# Mutating a nanobody against an anti-sigma F factor antagonist

The target is the anti-sigma F factor antagonist from Clostridia: MALQLEKRDRSLIAFIDGELDHHCAASIRETLDSAYQQAQIKNLILDFSKLTFMDSSGIGVIIGRYKMVQAGKGKMLITGISANVLRLLTLSGIHKIIPIVNNVETALKTV

The starting nanobody, numbered sequentially along its chain, is: DVQLQASGGGSVQAGGSLRLSCVASQNNIGNMLLGWYRQVPGSQRERVALIVQEYTFYAGSVEGRFTISRDNAKNSIYLQMNNLKPEDSAVYYCRAYDYNEYWGQGTQVTVSS

Predicted structure:
Amino acid sequence: MALQLEKRDRSLIAFIDGELDHHCAASIRETLDSAYQQAQIKNLILDFSKLTFMDSSGIGVIIGRYKMVQAGKGKMLITGISANVLRLLTLSGIHKIIPIVNNVETALKTV
Amino acid sequence: DVQLQASGGGSVQAGGSLRLSCVASQNNIGNMLLGWYRQVPGSQRERVALIVQEYTFYAGSVEGRFTISRDNAKNSIYLQMNNLKPEDSAVYYCRAYDYNEYWGQGTQVTVSS
Repeated sequence: MALQLEKRDRSLIAFIDGELDHHCAASIRETLDSAYQQAQIKNLILDFSKLTFMDSSGIGVIIGRYKMVQAGKGKMLITGISANVLRLLTLSGIHKIIPIVNNVETALKTV
Repeated sequence: DVQLQASGGGSVQAGGSLRLSCVASQNNIGNMLLGWYRQVPGSQRERVALIVQEYTFYAGSVEGRFTISRDNAKNSIYLQMNNLKPEDSAVYYCRAYDYNEYWGQGTQVTVSS
């Protein structure tokens, strides 16, 4: 599992490669929170194009970051999602509160 | 393979309370999507409540009256139902999901006016 971060304007972009599950959820949470709290960051984009698996711990990471971004009046988007992960997000209801778009370029135009 | 055993249903007058329980056969539900659903005859099951880690979500019709919780030590999921209304009458099912879908057998809740 690898996490790559980029900053573009006021948006933090997180590329998650591998699994987002109970094994790594706490580490990913801490890294995202630290990076998001930098000055001038407002929005969060999660790219799942290389994500291979996610469980409810991963859903918890997404919800907690949504609440953090919402508290700062930013926008949060998810990109690059597979059919299996989309089903998990749909059953959790996240698709109703966090926009899911095709790729990072589209997400950047939306923020 | 996870088996879910639901209990706690019954008959109650409007304004009353019931507590539903659901016991899982294995200690692996902590990483699953866990919820309660309900169904009246002739309709689809509808989601009533969902718990994801420390976060809870409710259908608008039950928000403020129902509380979902879990106890990992007892491998159990609960639904506390307060201020019950006749429209809450249904069979209630607990559910666990991890790309495999597991349902409890259901427990009947009947609320009389």

Every structure and every effect described here comes from a model's prediction, not from measurement.

Design 1. We begin with Y99F in the binder's CDR3, and predicted affinity is compromised. The tyrosine rests against target F53, N84 and L88 and hydrogen-bonds to the backbone of target M54. With phenylalanine, the model cannot place the binder reliably, which suggests that the hydroxyl helps anchor the loop. The starting nanobody remains our parent sequence, the best so far.

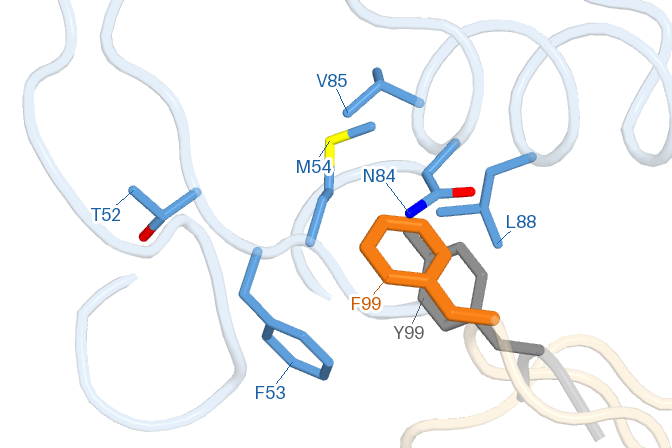
Y99F near target F53, M54, N84 and L88, with the old side chain gray, the new one orange and target residues blue. Dashes in these pictures mark polar contacts in a single prediction; the discussion ignores those that don't recur across predictions.

Design 2. After N31H in CDR1 and V52I in CDR2, modelled binding moves upward. H31 gives up the asparagine's hydrogen bonds to target H22 and S57, but keeps its packing against H22 and D55 and its backbone bonds to S56. The larger I52 adds target S92 to its contacts with S56, I59 and I63, while binder L33 now reaches S56 and I59. Fuller packing may explain the gain, though we cannot credit either mutation alone. Both enter the parent sequence.

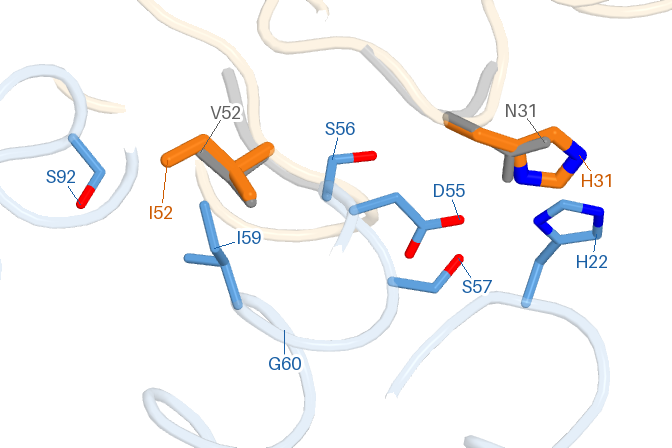
N31H and V52I with target H22, D55, S56, S57, I59 and S92.

Design 3. Y99F, now on the new parent sequence, is expected to weaken the complex greatly. The ring still meets target F53, N84 and L88, and adds V85, but the bond to the M54 backbone is gone, and binder L33 loses target I59. Extra nonpolar contact apparently cannot replace that hydrogen bond, so we keep the tyrosine.

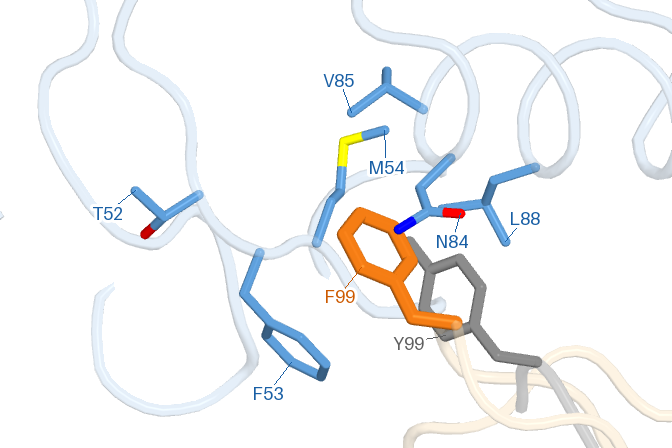
Y99F beside target F53, M54, N84, V85 and L88.

Design 4. The L33R variant, in CDR1, loses much of its predicted affinity. Leucine sits among target S56, I59, L88, L91 and S92, whereas arginine yields no dependable complex. A long, charged side chain is probably hard to bury in these largely hydrophobic surroundings.

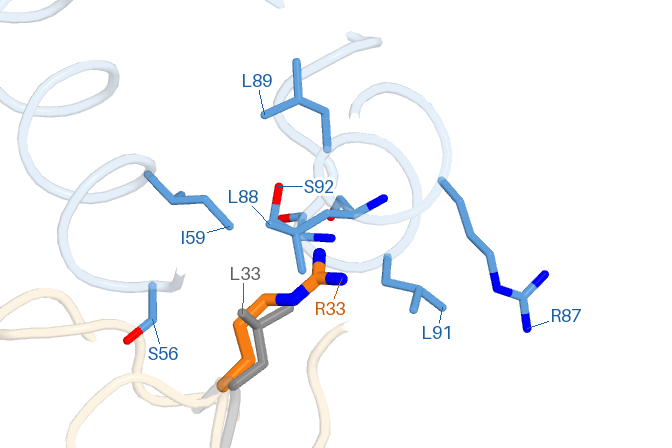
L33R laid onto the parent sequence's pose, among target S56, I59, L88, L91 and S92.

Design 5. Engineered into CDR3, the Y97F mutation tightens predicted binding. The ring stays against target L91 but loses its hydrogen bond to R87 and its contact with L88; binder L33 also lets go of L88. These losses do not explain the gain, though they suggest that this hydroxyl is dispensable. We carry F97 forward.

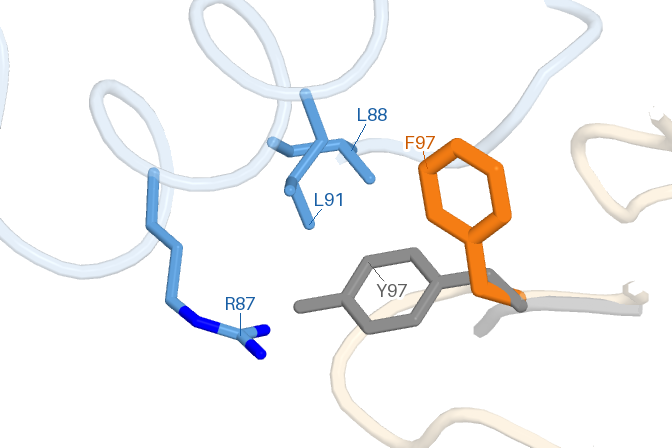
Y97F with target R87, L88 and L91.

Design 6. With Y55F in CDR2, computed affinity is compromised. Both rings lie along the target helix at G60, I63 and K67, and phenylalanine adds G64. No lost contact accounts for the decline, although a hydroxyl may be more comfortable near the lysine's charge. Y55 stays.

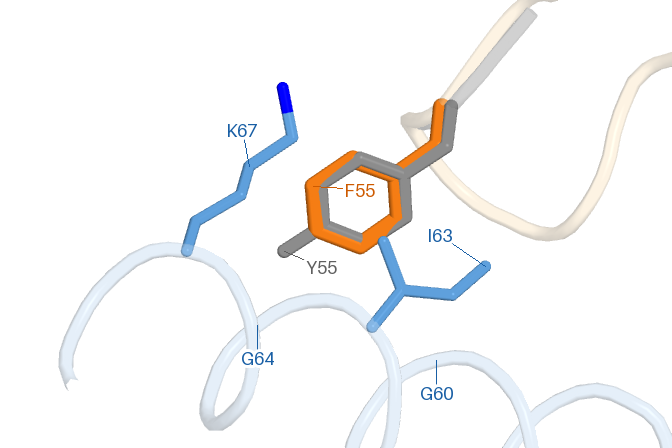
Y55F against target G60, I63, G64 and K67.

Design 7. Per the model, binding after Q53S in CDR2 moves upward. Glutamine hydrogen-bonds to target S56 and presses against S56 and S57, whereas serine only grazes these and G60. Binder M32 also loses its backbone bond to S56. The contacts offer no clear reason, but a small side chain may fit more easily beside this helix. S53 joins the parent sequence.

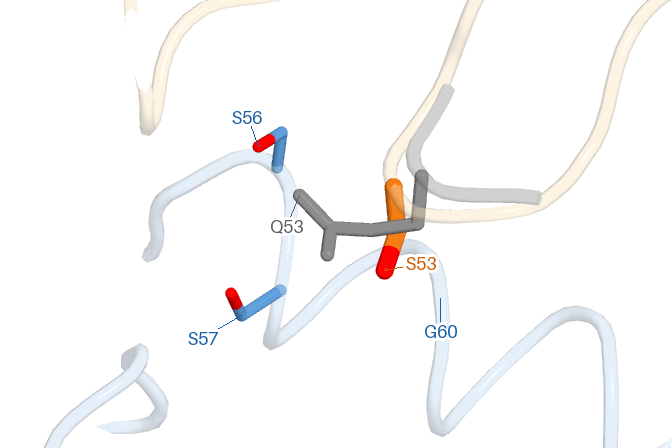
Q53S beside target S56, S57 and G60.

Design 8. L50Y, in CDR2, is expected to weaken the complex considerably. Tyrosine keeps leucine's contact with target S92 and adds a hydrogen bond to its backbone. Elsewhere, binder F97 gains target R87 and L88, but binder L33 loses S56 and I59, and binder E101 loses a salt bridge to R87. The bulky ring may shift the interface at a cost greater than the new bond repays.

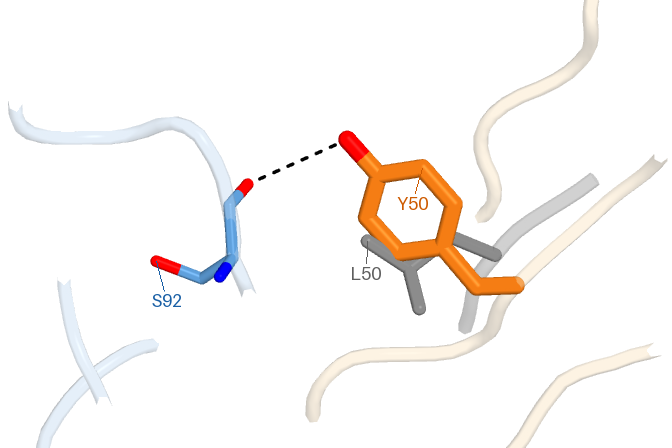
L50Y next to target S92.

Design 9. The variant combining S53K and Y55F in CDR2 with Y99F in CDR3 suffers a large loss of predicted affinity. The model finds no convincing arrangement, so we have no new contacts to read. Both tyrosine mutations have already fared poorly alone, and lysine may crowd target S56, S57 and G60, but its share is unknown.

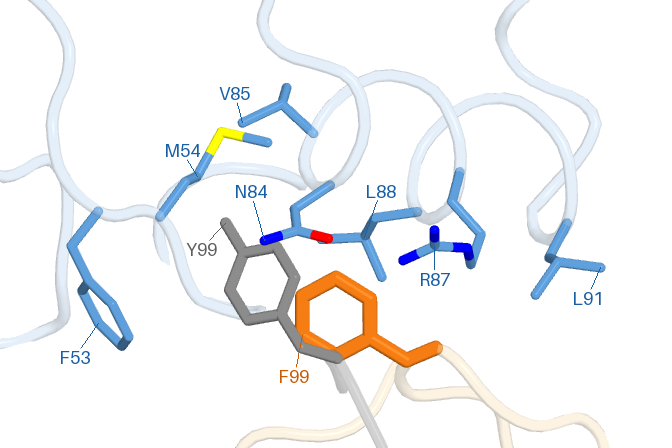
Y99F with target F53, M54, N84, R87 and L88.

Design 10. Introduced together, M32N in CDR1 and F57T in CDR2 loosen modelled binding sharply. Position 32 only brushes target S56 either way. Threonine loses the ring's contact with target I63, and the binder's framework R47 loses its hydrogen bond to the backbone of target L91. Uncovering I63 is a plausible cause, though the pair does not isolate it.

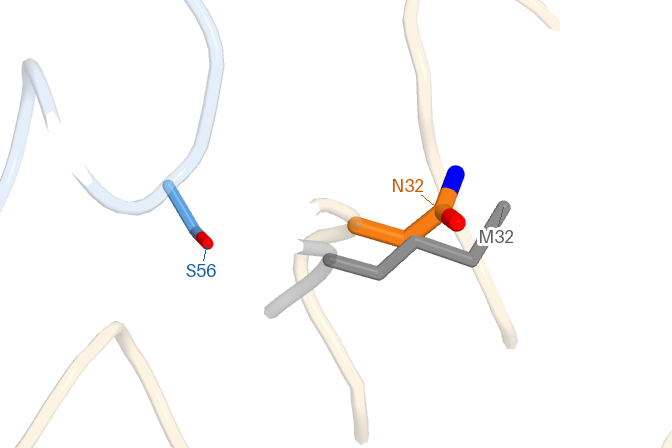
M32N near target S56.

Design 11. For Y55F alone, on the parent sequence that now carries S53, predicted affinity is again compromised. Both rings touch target G60, I63 and K67, so the contacts leave the difference unexplained. Still, the preference for tyrosine holds in two backgrounds.

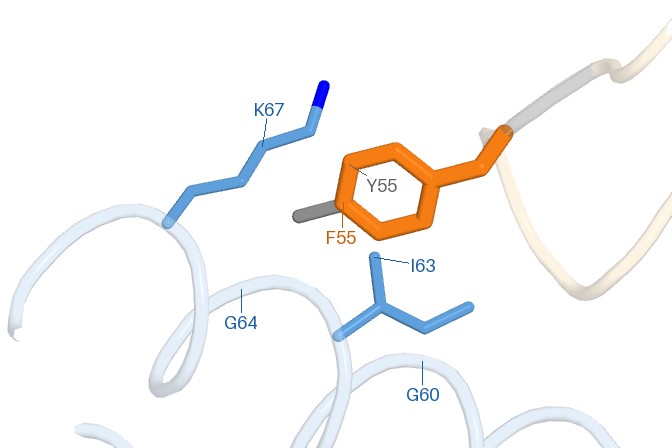
Y55F alongside target G60, I63, G64 and K67.

Design 12. After G30K, Y55I and R95S, one in each CDR, computed binding moves steeply downward. Position 30 still skims target S56, and S95 loses arginine's faint contact with target L91. I55 holds target I63 but misses G60 and K67, while binder L33 gains L88 and L91. Isoleucine may cover too little of the helix compared with a ring, although all three mutations could contribute.

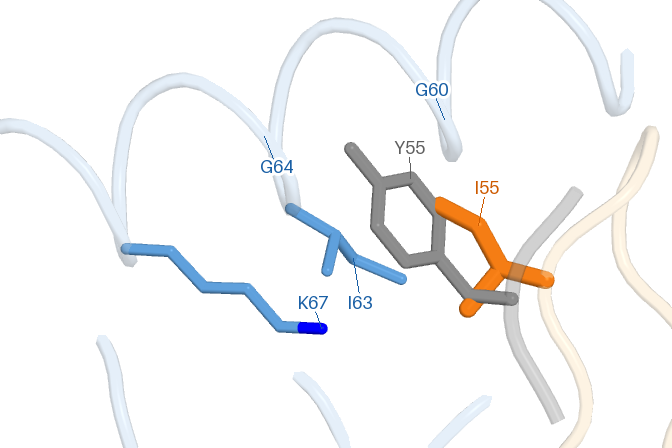
Y55I with target G60, I63, G64 and K67.

Design 13. M32L in CDR1 with F97V in CDR3 is expected to weaken the complex greatly. Binder L32 and G30 regain backbone bonds to target S56, and valine, like phenylalanine, contacts target L91. However, binder E101 loses its salt bridge to R87. The smaller valine may cover L91 less well, but we cannot separate the two mutations.

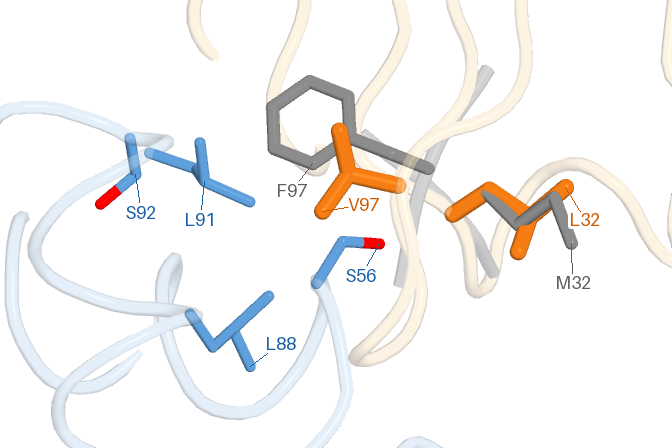
F97V and M32L with target S56, L88, L91 and S92.

Design 14. The variant with L33N in CDR1 and Y99L in CDR3 loses much of its modelled affinity. Polar N33 keeps target S56 but drops I59 and S92. L99 retains the tyrosine's packing partners and adds V85, yet lacks its hydrogen bonds to target M54 and R87. New packing by binder R95, F97 and D98 apparently cannot make up for these losses.

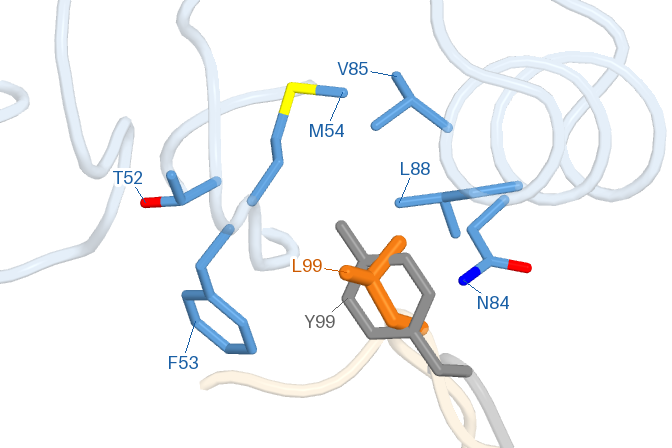
Y99L among target F53, M54, N84, V85 and L88.

Design 15. Placed in CDR2, the S53Y mutation loosens predicted binding severely. Serine sits lightly against target S56, S57 and G60; with tyrosine, no reliable placement emerges. Limited room would fit the whole series here, in which serine beats glutamine and the designs containing lysine or tyrosine fare badly.

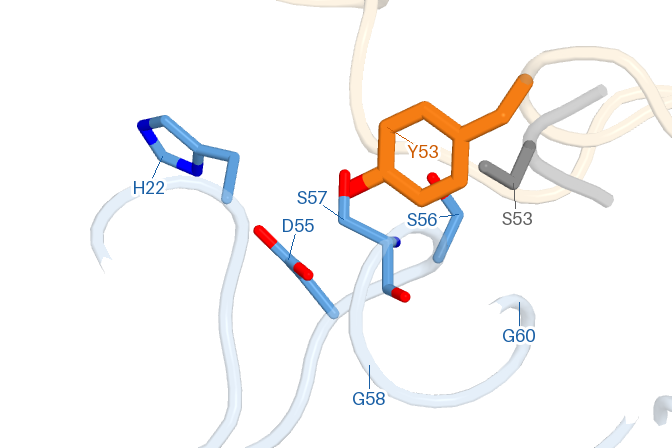
S53Y laid onto the parent sequence's pose, near target H22, D55, S56, S57 and G60.

Design 16. With G30I and L33M in CDR1 and E101D in CDR3, predicted affinity is improved. I30, like glycine, hardly meets target S56. M33 keeps target I59 and S92 and trades S56 for L88, perhaps because its flexible, nonpolar chain fits well between the helices. The shorter D101 loses the salt bridge to target R87, so that bridge appears dispensable. The credit belongs to the set, and all three enter the parent sequence.

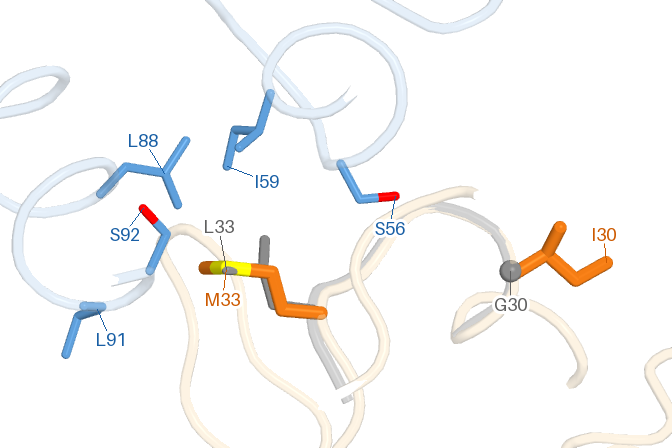
L33M and G30I with target S56, I59, L88, L91 and S92.

Design 17. Per the model, binding after Y99P in CDR3 moves far downward, and the binder's placement becomes uncertain. Proline can reproduce neither the aromatic surface facing target F53, N84 and L88 nor the hydrogen bond to M54, and its constrained backbone may distort the loop.

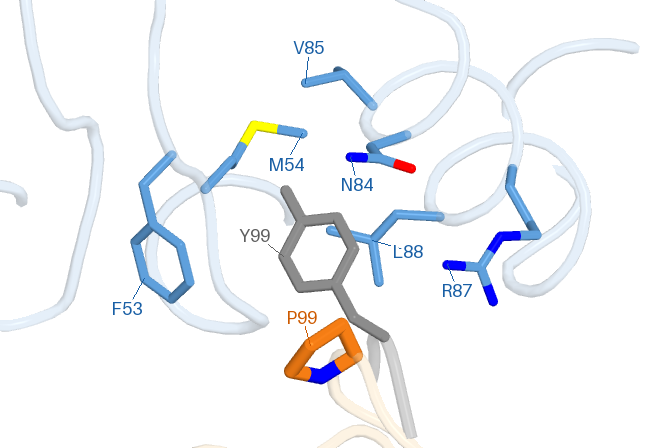
Y99P near target F53, M54, N84 and L88.

Design 18. L50I, in CDR2, is expected to leave the strength of the complex about unchanged. Leucine now only grazes target S92, and isoleucine makes no lasting contact. This position seems to tolerate a swap of similar size, in contrast to tyrosine. Without a gain, we keep L50.

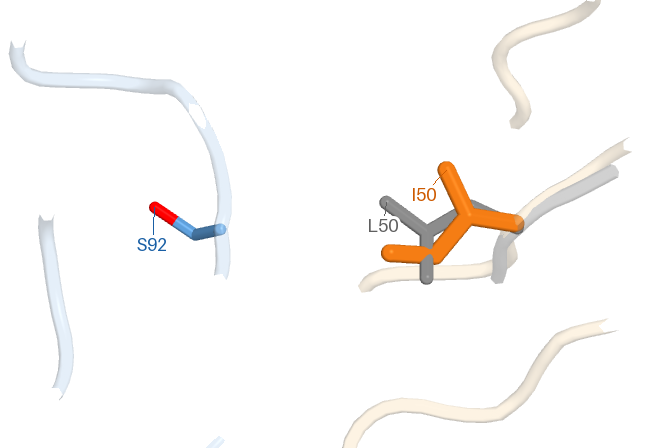
L50I beside target S92.

Design 19. The variant with I30L, I52R and R95A, spanning the three CDRs, loses predicted affinity heavily, and no trustworthy complex emerges. In the parent sequence, I30 and R95 make only glancing contacts, while I52 nestles against target S56, I59, I63 and S92. A charge in that patch is the likeliest culprit, though it is not tested alone.

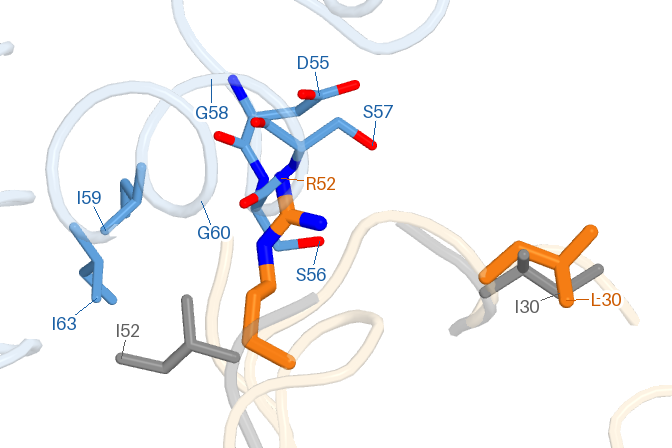
I52R and I30L laid onto the parent sequence's pose, with target D55, S56, I59, G60 and I63.

Design 16 is the best overall and is predicted to bind far better than the starting nanobody. It carries G30I, N31H, L33M, V52I, Q53S, Y97F and E101D: DVQLQASGGGSVQAGGSLRLSCVASQNNIIHMMLGWYRQVPGSQRERVALIISEYTFYAGSVEGRFTISRDNAKNSIYLQMNNLKPEDSAVYYCRAFDYNDYWGQGTQVTVSS

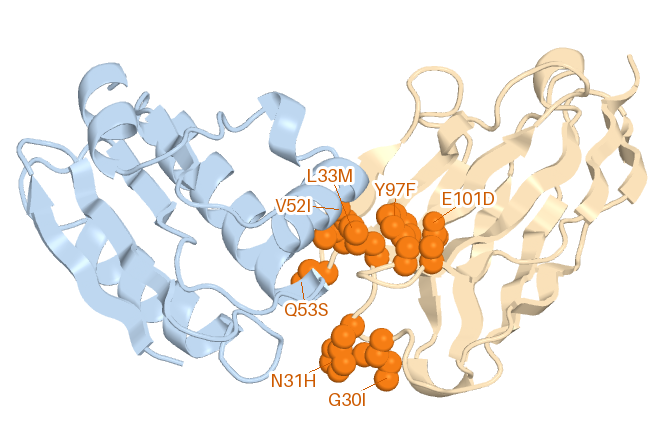
The whole final complex, with the target pale blue, the binder pale orange and side chains that differ from the start as orange spheres.

So what does this target want from a binder? The predictions favor hydrophobic cover for its helices, held in place by hydrogen bonds to its backbone. The clearest preference is tyrosine at binder position 99, with its ring against target F53, N84 and L88 and its hydroxyl bonded to M54. Binder H31 bonds through its backbone to target S56 while resting on H22 and D55, and binder R47 bonds to the backbone of target L91.

Between these anchors, the model favors nonpolar side chains at binder positions 33 and 52, here methionine and isoleucine, around target I59 and S92. It prefers tyrosine at 55, along target G60, I63 and K67, and a small residue at 53. The best design also has phenylalanines at 57 and 97, covering target I63 and L91 respectively.

The predictions argue against removing the hydroxyl at binder position 55 or 99, putting a charge at 33, or adding bulk at 50 or 53. Less certainly, because the evidence comes from combined mutations, they discourage a polar residue at 33, a charge at 52 and smaller replacements for the rings at 57 and 97. Polar contacts are not all equal here: a design can shed a bond to target R87 and improve, while every design that replaces binder Y99 falls behind.